Student: The target is a peptidyl-prolyl cis-trans isomerase from a Saprospiraceae bacterium, possibly just one domain of it: MSKTVTFLMIIVSIGWGCKSEKSSAKITSIKLSIPTIQEDEVIARCSPWLADQIDSDVARQQNEVVNYIIDKKWDLQMGSGGIFYHIIAAGEDLKASWGTRVSVHYNGYDLEGNVFDSSYKRAQSFKFYVGNVIPGWNQALPLLGKGGKAFFLIPAYLAYADEGFMDLVPPGQHLIFYIELIEILD

The starting design is an 89-residue minibinder: MLDKEGAYVLELKFFSKKAANHFLEELNEEIEEAELEDLIEVEAEPIDEEGEKFRVRIFFSKEAYDFIRDILSPYKQRKVNEEELEEEE

In silico complex, binder last:
Amino acid sequence: MSKTVTFLMIIVSIGWGCKSEKSSAKITSIKLSIPTIQEDEVIARCSPWLADQIDSDVARQQNEVVNYIIDKKWDLQMGSGGIFYHIIAAGEDLKASWGTRVSVHYNGYDLEGNVFDSSYKRAQSFKFYVGNVIPGWNQALPLLGKGGKAFFLIPAYLAYADEGFMDLVPPGQHLIFYIELIEILD
Amino acid sequence: MLDKEGAYVLELKFFSKKAANHFLEELNEEIEEAELEDLIEVEAEPIDEEGEKFRVRIFFSKEAYDFIRDILSPYKQRKVNEEELEEEE
């Protein structure tokens, strides 16, 4: 039984000439740029997030990340599931939700701001169902509507954990993502 | 033809048949467009009684390593070891 092969993603050329101006600007301009706040303010905000007892790997990683946030004086909020975030733009009122398909652009950074992965470099948004990606993303996407933009600091246990990911992410690596929600697809 | 005993193996899980089907359709289209069919094999099977949750295993040669890495980066995956494959085969 022959299948009709659709070359839409490659052969259509997707209007490279018509869209390159926007794609080029995004590829070159999105640096790790979480705003900072005053030292006494970050200590007061973040100290309650520190676990008194390190009785689990989760508590240990949370304390590592919270101490790093305090050291950098980053303007982050803690999510209920253990991610940390700075919303640049919340987007439209309709937010992504578990089980919905979305399209995003993203950069992934280590804590020093080095990019390890980028949908902008591929000039193609990434489509997925919320619920089927790393746990930190599954928590992050419902904070955004169409056009939403944010930085997310994700402890390793909510990313690639002790296993890491191939040659991109070493074991135990806490990560930062810039995520732009392009579209809620269904 | 891919020799599964020498291949890399990654496993993903999907919470619904719909999500698994969309992933498989897109993955197969990209494999075909990249002409990597001989280097990559994909297996999918239900893992719950209702047939709604799916396990997808992707077998690939080292020549397809960068391709698989770049496509799967945001997904939660794990490596499948040789003992698991031997017990199932």
């Amino acid at each position: 039984m022959s299948k009709t092969v659709t070359f839409l993603m490659i052969i259509v050329s997707i209007g490279w000439g018509c869209k390159s101006e926007k794609s080029s600007a995004k590829i070159t301009s999105i640096k790790l740029s979480i705003p900072t706040i005053q030292e006494d303010e970050v200590i007061a905000r973040c100290s309650p997030w520190l676990a008194d007892q390190i009785d689990s790997d989760v508590a240990r990683q949370q304390n590592e990340v919270v101490n790093y946030i305090i050291d950098k004086k980053w303007d982050l909020q803690m999510g209920s599931g253990g991610i940390f975030y700075h919303i640049i733009a919340a987007g439209e009122d309709l937010k992504a939700s578990w089980g919905t398909r979305v399209s995003v652009h993203y950069n992934g950074y280590d804590l020093e701001g080095n990019v390890f992965d980028s949908s902008y470099k591929r000039a193609q948004s990434f489509k997925f169902y919320v619920g089927n990606v790393i746990p930190g993303w599954n928590q992050a996407l419902p904070l955004l509507g169409k056009g939403g933009k944010a930085f997310f600091l994700i402890p390793a246990y909510l990313a690639y954990a002790d296993e890491g990911f191939m040659d991109l992410v070493p074991p135990g690596q806490h990560l930062i993502f810039y995520i732009e929600l392009i579209e809620i697809l269904d | 033809m891919l020799d599964k005993e020498g291949a890399y193996v990654l496993e993903l899980k999907f919470f619904s048949k719909k999500a698994a089907n969309h992933f498989l359709e897109e993955l197969n289209e990209e494999i075909e467009e990249a002409e990597l069919e001989d280097l990559i094999e994909v297996e999918a099977e239900p893992i719950d009684e209702e047939g709604e949750k799916f396990r997808v295993r992707i077998f690939f040669s080292k020549e397809a390593y960068d391709f698989i890495r770049d496509i799967l980066s945001p997904y939660k995956q794990r490596k499948v070891n040789e003992e698991e494959l031997e017990e199932e085969e």

How does it sit?

Tutor: All structures and outcomes here are computed, with predicted interface quality standing in for measured affinity. The binder's Phe15 and first helix lie against the target's Tyr129 and its surroundings, with salt bridges from binder Lys18 to target Asp186 and binder Glu26 to target Arg101. Tyr65 and Arg69, on the second helix, meet the target loop running from Phe165 to Leu168. The binder loop that follows, including Ser73, Pro74 and Tyr75, reaches a largely aromatic patch of the target.

Student: The first trial is Pro74Ala + Tyr75Lys. The proline rests on the target's Tyr106, Phe126 and Trp137 and makes a backbone hydrogen bond with its Ile134, while the tyrosine lies on its Phe126, Asn132 and Val133. What happens?

Tutor: The variant comes out far behind in the prediction, with no reliable placement on the target. Trading two rings for a methyl group and a charged chain may suit this nonpolar patch poorly, but the pair cannot tell us which substitution is responsible.

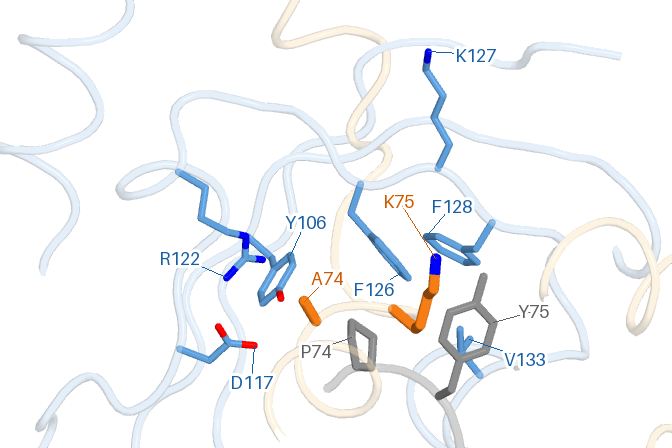
Pro74Ala + Tyr75Lys laid onto the earlier pose near target Tyr106, Phe126 and Val133, with old side chains gray, new ones orange and target residues blue. The close-ups each come from a single predicted structure, whose polar contacts are dashed; the discussion ignores those that don't recur across predictions.

Student: What about Phe15Tyr? This loop phenylalanine touches the target's Gly99, Tyr129, Gly131 and Asn132.

Tutor: It ranks about level with the starting design, which stays. The tyrosine only grazes target Asn132, and binder Lys13 and Lys18 lose their bonds to target Asn132 and Asp186. These contacts seem to carry little weight.

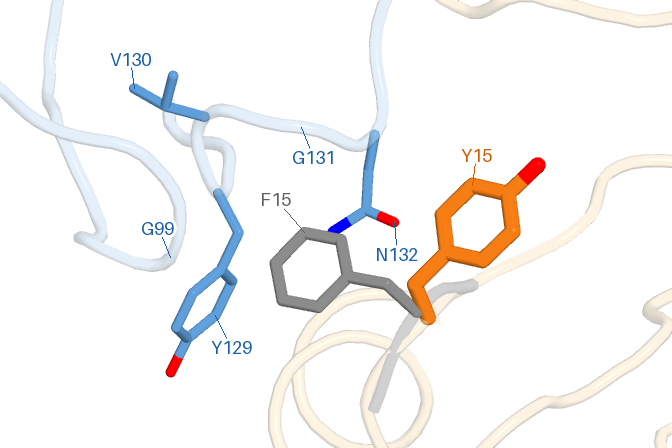
Phe15Tyr beside target Gly99, Tyr129, Gly131 and Asn132.

Student: Tyr65 lies against the target's Met166 and Asp167 and hydrogen-bonds to the latter's backbone. How does Tyr65Val fare?

Tutor: It is about as likely to bind, by the model, and is not kept. Valine has no hydroxyl and just brushes target Met166, so the tyrosine's reach appears dispensable.

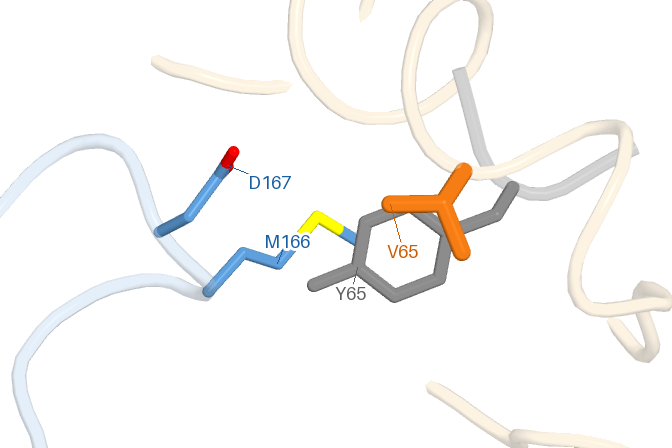
Tyr65Val next to target Met166 and Asp167.

Student: And Pro74Gly, replacing the ring that sits on the target's Tyr106, Phe126 and Trp137?

Tutor: It outperforms the starting design in silico and becomes the parent sequence, the one that further trials build on. Glycine gives up the ring's contacts but keeps the backbone hydrogen bond with target Ile134 and forms one to target Tyr160. Binder Ser73 now hydrogen-bonds to target Tyr106, and binder Lys76 and Arg78 reach target Ile134 and Glu163, although Lys13 and Phe15 lose some contacts. Glycine's small size and backbone freedom probably let the loop settle into a better fit.

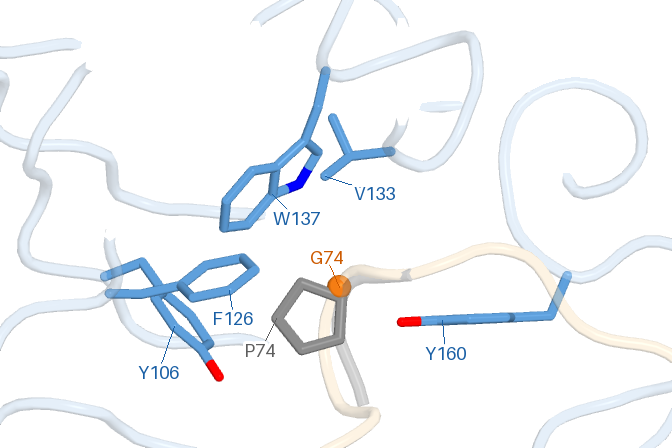
Pro74Gly among target Tyr106, Phe126, Trp137 and Tyr160.

Student: Glu37 is in a loop and has no lasting contact with the target. What does Glu37Ser do?

Tutor: The ranking hardly moves, and the parent sequence stands. Serine makes no consistent contact either, so the charge here probably matters little to the interface.

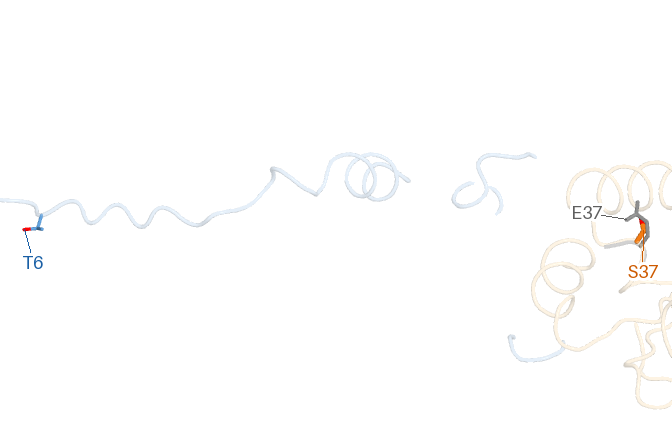
Glu37Ser with target Thr6.

Student: Glu35, nearby, is also out of steady contact. How about Glu35Trp?

Tutor: It performs much like the parent sequence in silico and is set aside. The large ring finds no regular partner, which presumably leaves it little to contribute. Binder Lys76 slips off target Ile134 at no evident cost.

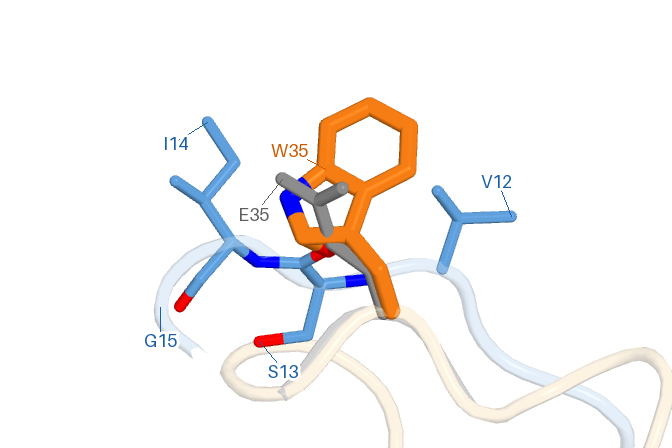
Glu35Trp near target Val12, Ser13 and Ile14, with the old binder laid onto the new pose.

Student: Gln77, in the loop after the second helix, leans on the target's Phe165. What comes of Gln77Lys?

Tutor: It is predicted to destabilize the complex severely, so glutamine stays. The pose shifts, and the lysine only skims target Glu163. Binder Lys13 and Phe15 recover their contacts, but Ser73, Tyr75 and Arg78 come away from target Phe165, Val133 and Glu163, respectively. A long, positive side chain here seems to unseat the loop, even with an acidic residue close by.

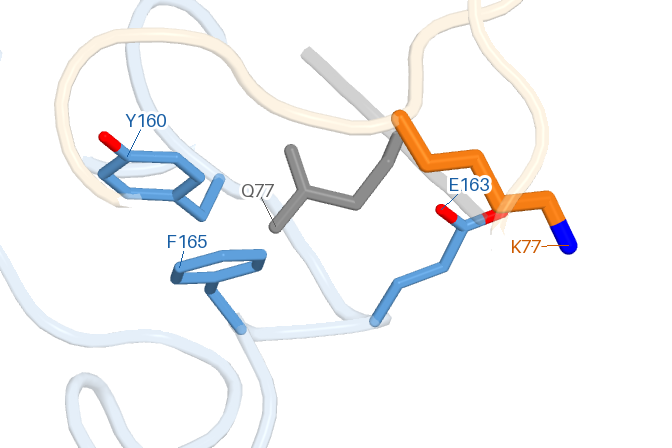
Gln77Lys near target Tyr160, Glu163 and Phe165.

Student: Next is Glu26Trp + Arg78Asn. The glutamate pairs with the target's Arg101, and the arginine rests against its Glu163.

Tutor: This variant ranks lower and is dropped. Neither new residue holds a contact, and the pose moves. Binder Leu72 and Lys76 leave target Phe165 and Ile134, and binder Lys79 loses its backbone hydrogen bond to target Glu163. That loosening may explain the decline, but I cannot assign it to either substitution.

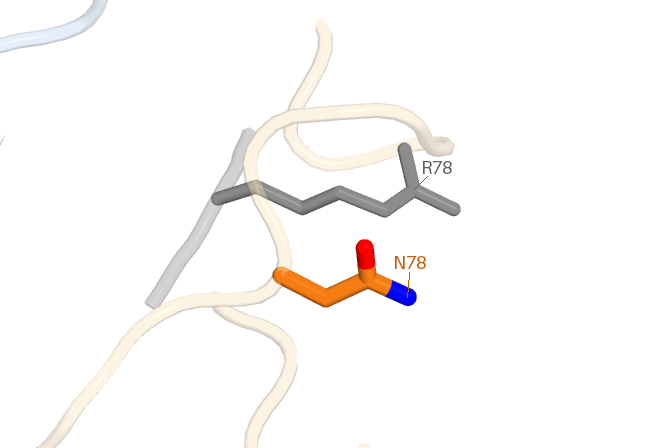
The Arg78Asn substitution, with the old binder laid onto the new pose and no target residue close enough to draw.

Student: What of Ala19Arg + Glu26Gln? Both are on the first helix, the alanine against the target's Tyr129 and the glutamate paired with its Arg101.

Tutor: The variant is much less likely to bind, by the model, and is discarded. No dependable pose emerges. Arginine may be too bulky for the alanine's place, and glutamine removes a complementary charge, so either or both could be involved.

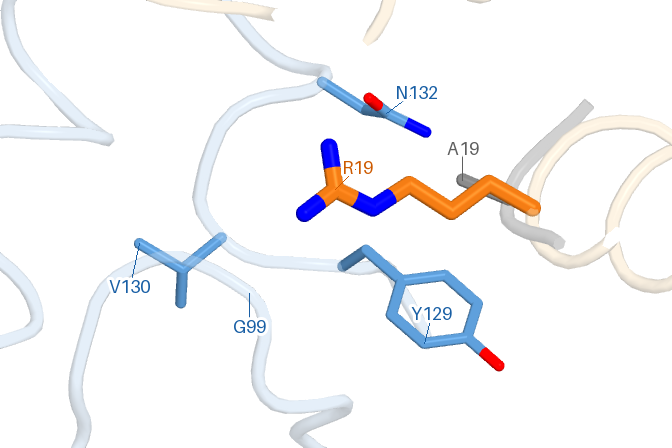
The Ala19Arg substitution near target Gly99, Tyr129 and Asn132.

Student: Asn28 on the first helix and Ile71 on the second both lack steady target contacts. How does Asn28Tyr + Ile71Lys do?

Tutor: It comes out ahead in the prediction, and both substitutions enter the parent sequence. Tyr28 stays clear of the target, and Lys71 lightly touches target Gln124. Binder Lys13 and Phe15 regain contact with target Asn132 and Tyr129, while binder Lys76 loses target Ile134. These small changes do not really explain the gain, and neither substitution can be credited alone.

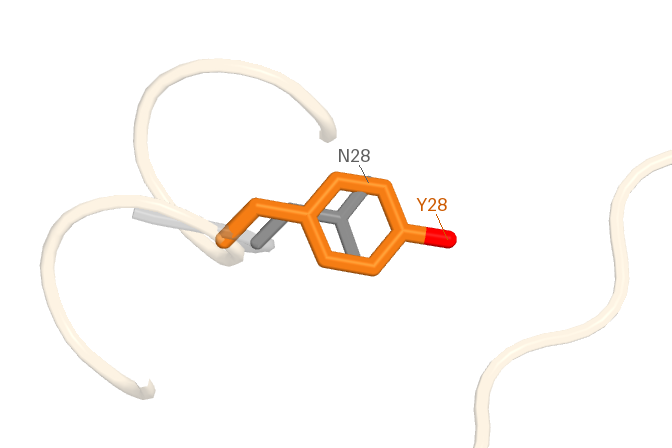
The Asn28Tyr substitution, with no target residue close enough to draw.

Student: Arg69 now lies along the target's Met166, Asp167 and Leu168, forming a salt bridge with the aspartate. What does Arg69Lys change?

Tutor: Predicted stability is about the same, and arginine is retained. Although the pose shifts, lysine keeps the salt bridge and lies against target Phe165, Met166 and Leu168. Both residues offer a nonpolar stem with a positive tip, which likely suits this acidic yet greasy loop.

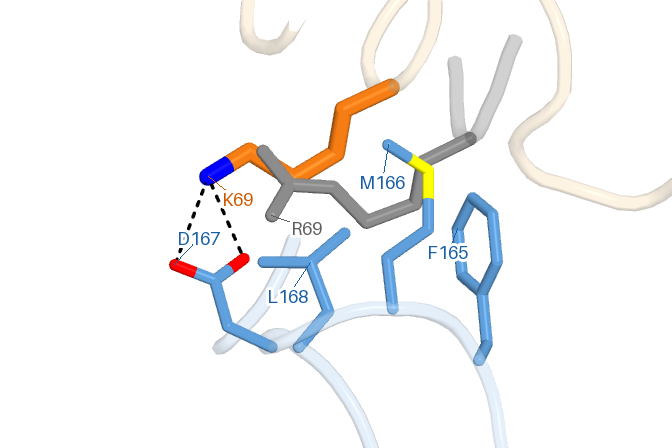
Arg69Lys along target Phe165, Met166, Asp167 and Leu168.

Student: And Leu72Val + Arg78Val? The leucine touches the target's Phe165, and the arginine its Glu163.

Tutor: The prediction is roughly a tie, so neither is adopted. Val72 still reaches target Phe165, while Val78 makes no lasting contact. Elsewhere, binder Phe15 and Glu30 gain hydrogen bonds to target Asn132 and Gln124, but binder Asp70 nears the like-charged target Asp117 and binder Leu10 leaves target Met166. Gains and losses may cancel, and the arginine does not appear essential.

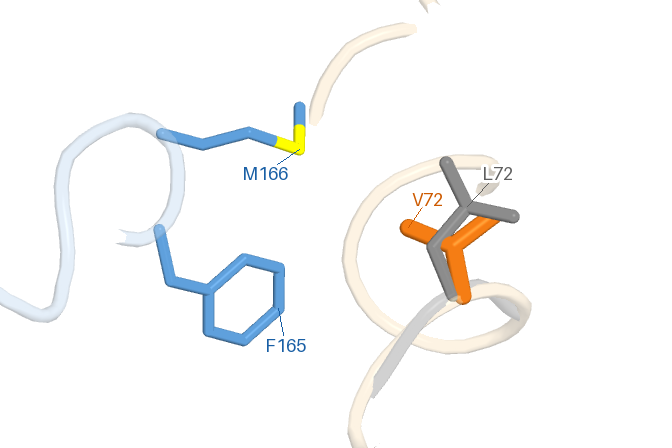
The Leu72Val substitution beside target Phe165 and Met166.

Student: What about Tyr75Lys by itself? The tyrosine still lies on the target's Phe126, Asn132 and Val133.

Tutor: It underperforms badly in silico and is not carried forward. The binder again has no trustworthy pose. The broad ring probably anchors the loop on a mostly nonpolar surface, where a flexible, charged lysine cannot replace it. This substitution could therefore account for the first trial's result without any effect from Pro74Ala.

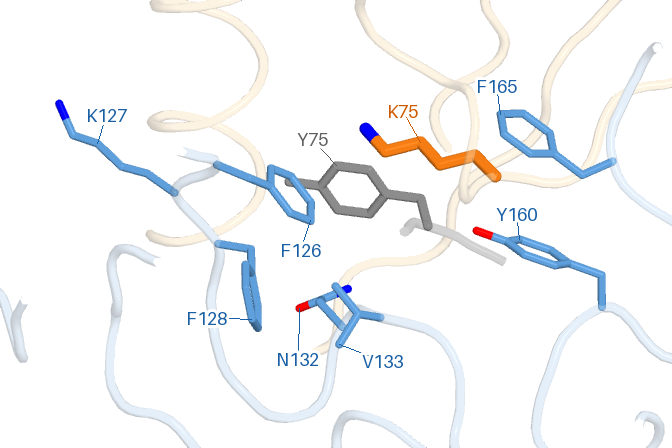
Tyr75Lys laid onto the earlier pose near target Phe126, Asn132 and Val133.

Student: Gln77 still rests on the target's Phe165. How does Gln77Thr turn out?

Tutor: It is predicted to stabilize the complex and becomes the parent sequence. Threonine itself only brushes target Glu163 and Phe165. Farther off, binder Glu30 hydrogen-bonds to target Gln124, and binder Asp70 forms a salt bridge with target Arg122, though it also approaches target Asp117. Given the lysine result, a short, neutral side chain may help by letting the loop and helix seat more comfortably.

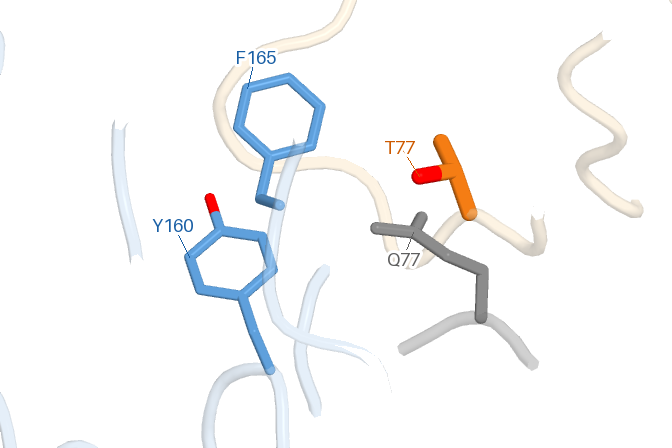
Gln77Thr near target Tyr160 and Phe165.

Student: Does Phe15Tyr behave differently in this parent sequence? The phenylalanine again touches the target's Gly99, Tyr129, Gly131 and Asn132.

Tutor: Once more it ranks about the same, and phenylalanine stays. Tyr15 makes a backbone hydrogen bond to target Asn132 while binder Lys13 loses its own, and binder Ala19 now touches that asparagine. Binder Glu30 lets go of target Gln124, and binder Asp70 moves away from target Asp117. It looks like an even exchange.

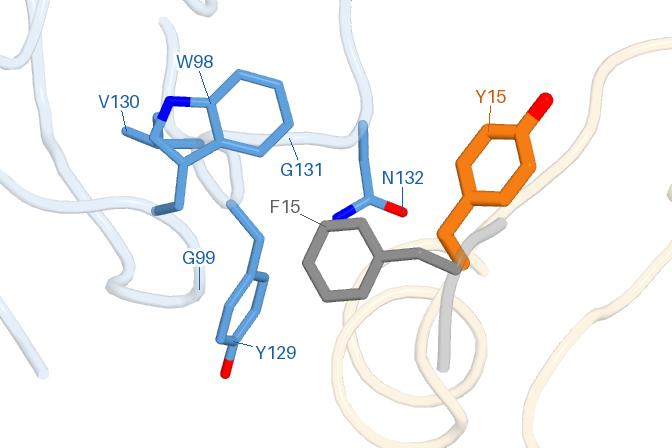
Phe15Tyr near target Gly99, Tyr129 and Asn132.

Student: What happens with Glu26Tyr, at the position that forms the salt bridge to the target's Arg101?

Tutor: It comes out neither ahead nor behind in the prediction and is not kept. The salt bridge goes, and tyrosine hydrogen-bonds to target Gln124, which binder Glu30 releases. The repulsive approach of binder Asp70 to target Asp117 also disappears. The bridge seems replaceable, so its loss alone may not explain the earlier paired trials involving Glu26.

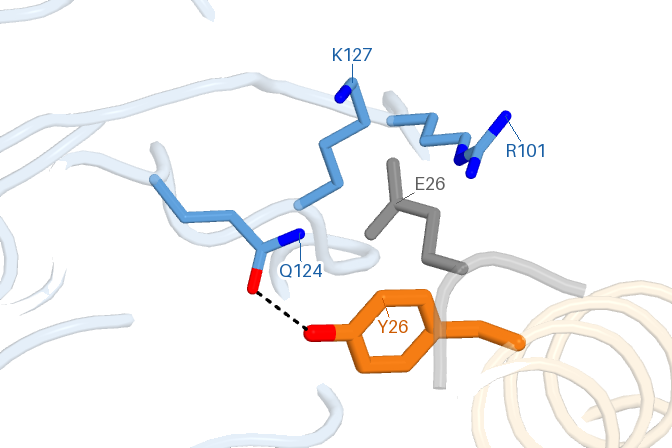
Glu26Tyr among target Arg101, Gln124 and Lys127.

Student: And Glu26Asp, which shortens that same partner of the target's Arg101?

Tutor: By the model, binding is about equally likely, so glutamate remains. Aspartate preserves the salt bridge, suggesting that either acid can span the gap. Binder Glu30 and Asp70 again part from target Gln124 and Asp117.

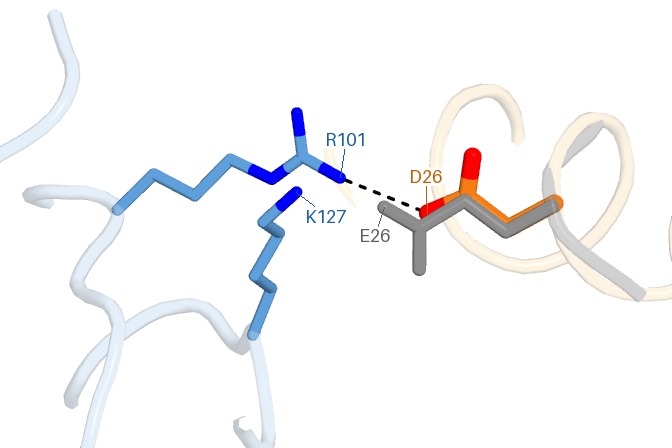
Glu26Asp near target Arg101 and Lys127.

Student: Which design is best overall?

Tutor: The one carrying Asn28Tyr + Ile71Lys + Pro74Gly + Gln77Thr. It ranks far higher than the starting design, and its interface is predicted with confidence. Its sequence is: MLDKEGAYVLELKFFSKKAANHFLEELYEEIEEAELEDLIEVEAEPIDEEGEKFRVRIFFSKEAYDFIRDKLSGYKTRKVNEEELEEEE

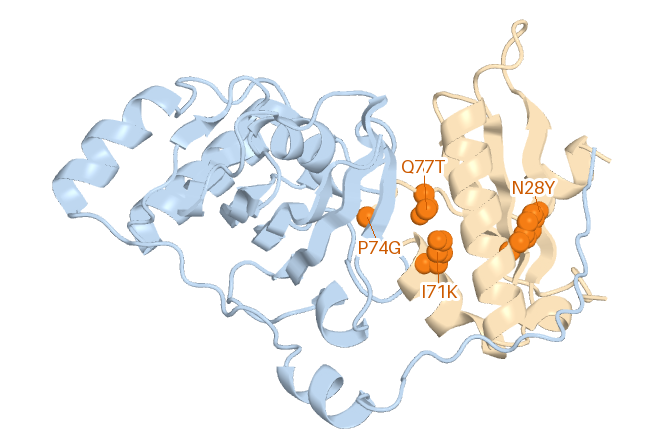
The final complex, with the target pale blue, the binder pale orange and side chains that differ from the start as orange spheres.

Student: So what does this target want from a binder?

Tutor: The predictions chiefly favor a well-seated loop after the binder's second helix. That means the aromatic Tyr75 against target Phe126 and Val133, glycine at 74 with its backbone bonding to target Ile134 and Tyr160, and a short, neutral residue such as threonine at 77. Tyr28 and Lys71 are favored as a pair, for unclear reasons.

Around that loop, the modelled interface uses a long, positive residue at binder position 69 facing target Asp167, and a nonpolar one at 72 on target Phe165. There is more latitude at binder position 15, which accepts phenylalanine or tyrosine, at 26, which accepts either acid or tyrosine, and at 65, which tolerates valine. The substitutions at 35 and 37 offer no predicted gain.

The predictions argue most clearly against lysine at binder positions 75 and 77. They also disfavor Ala19Arg + Glu26Gln and Glu26Trp + Arg78Asn as combinations, so keeping a small residue at 19, against target Tyr129, is the cautious choice.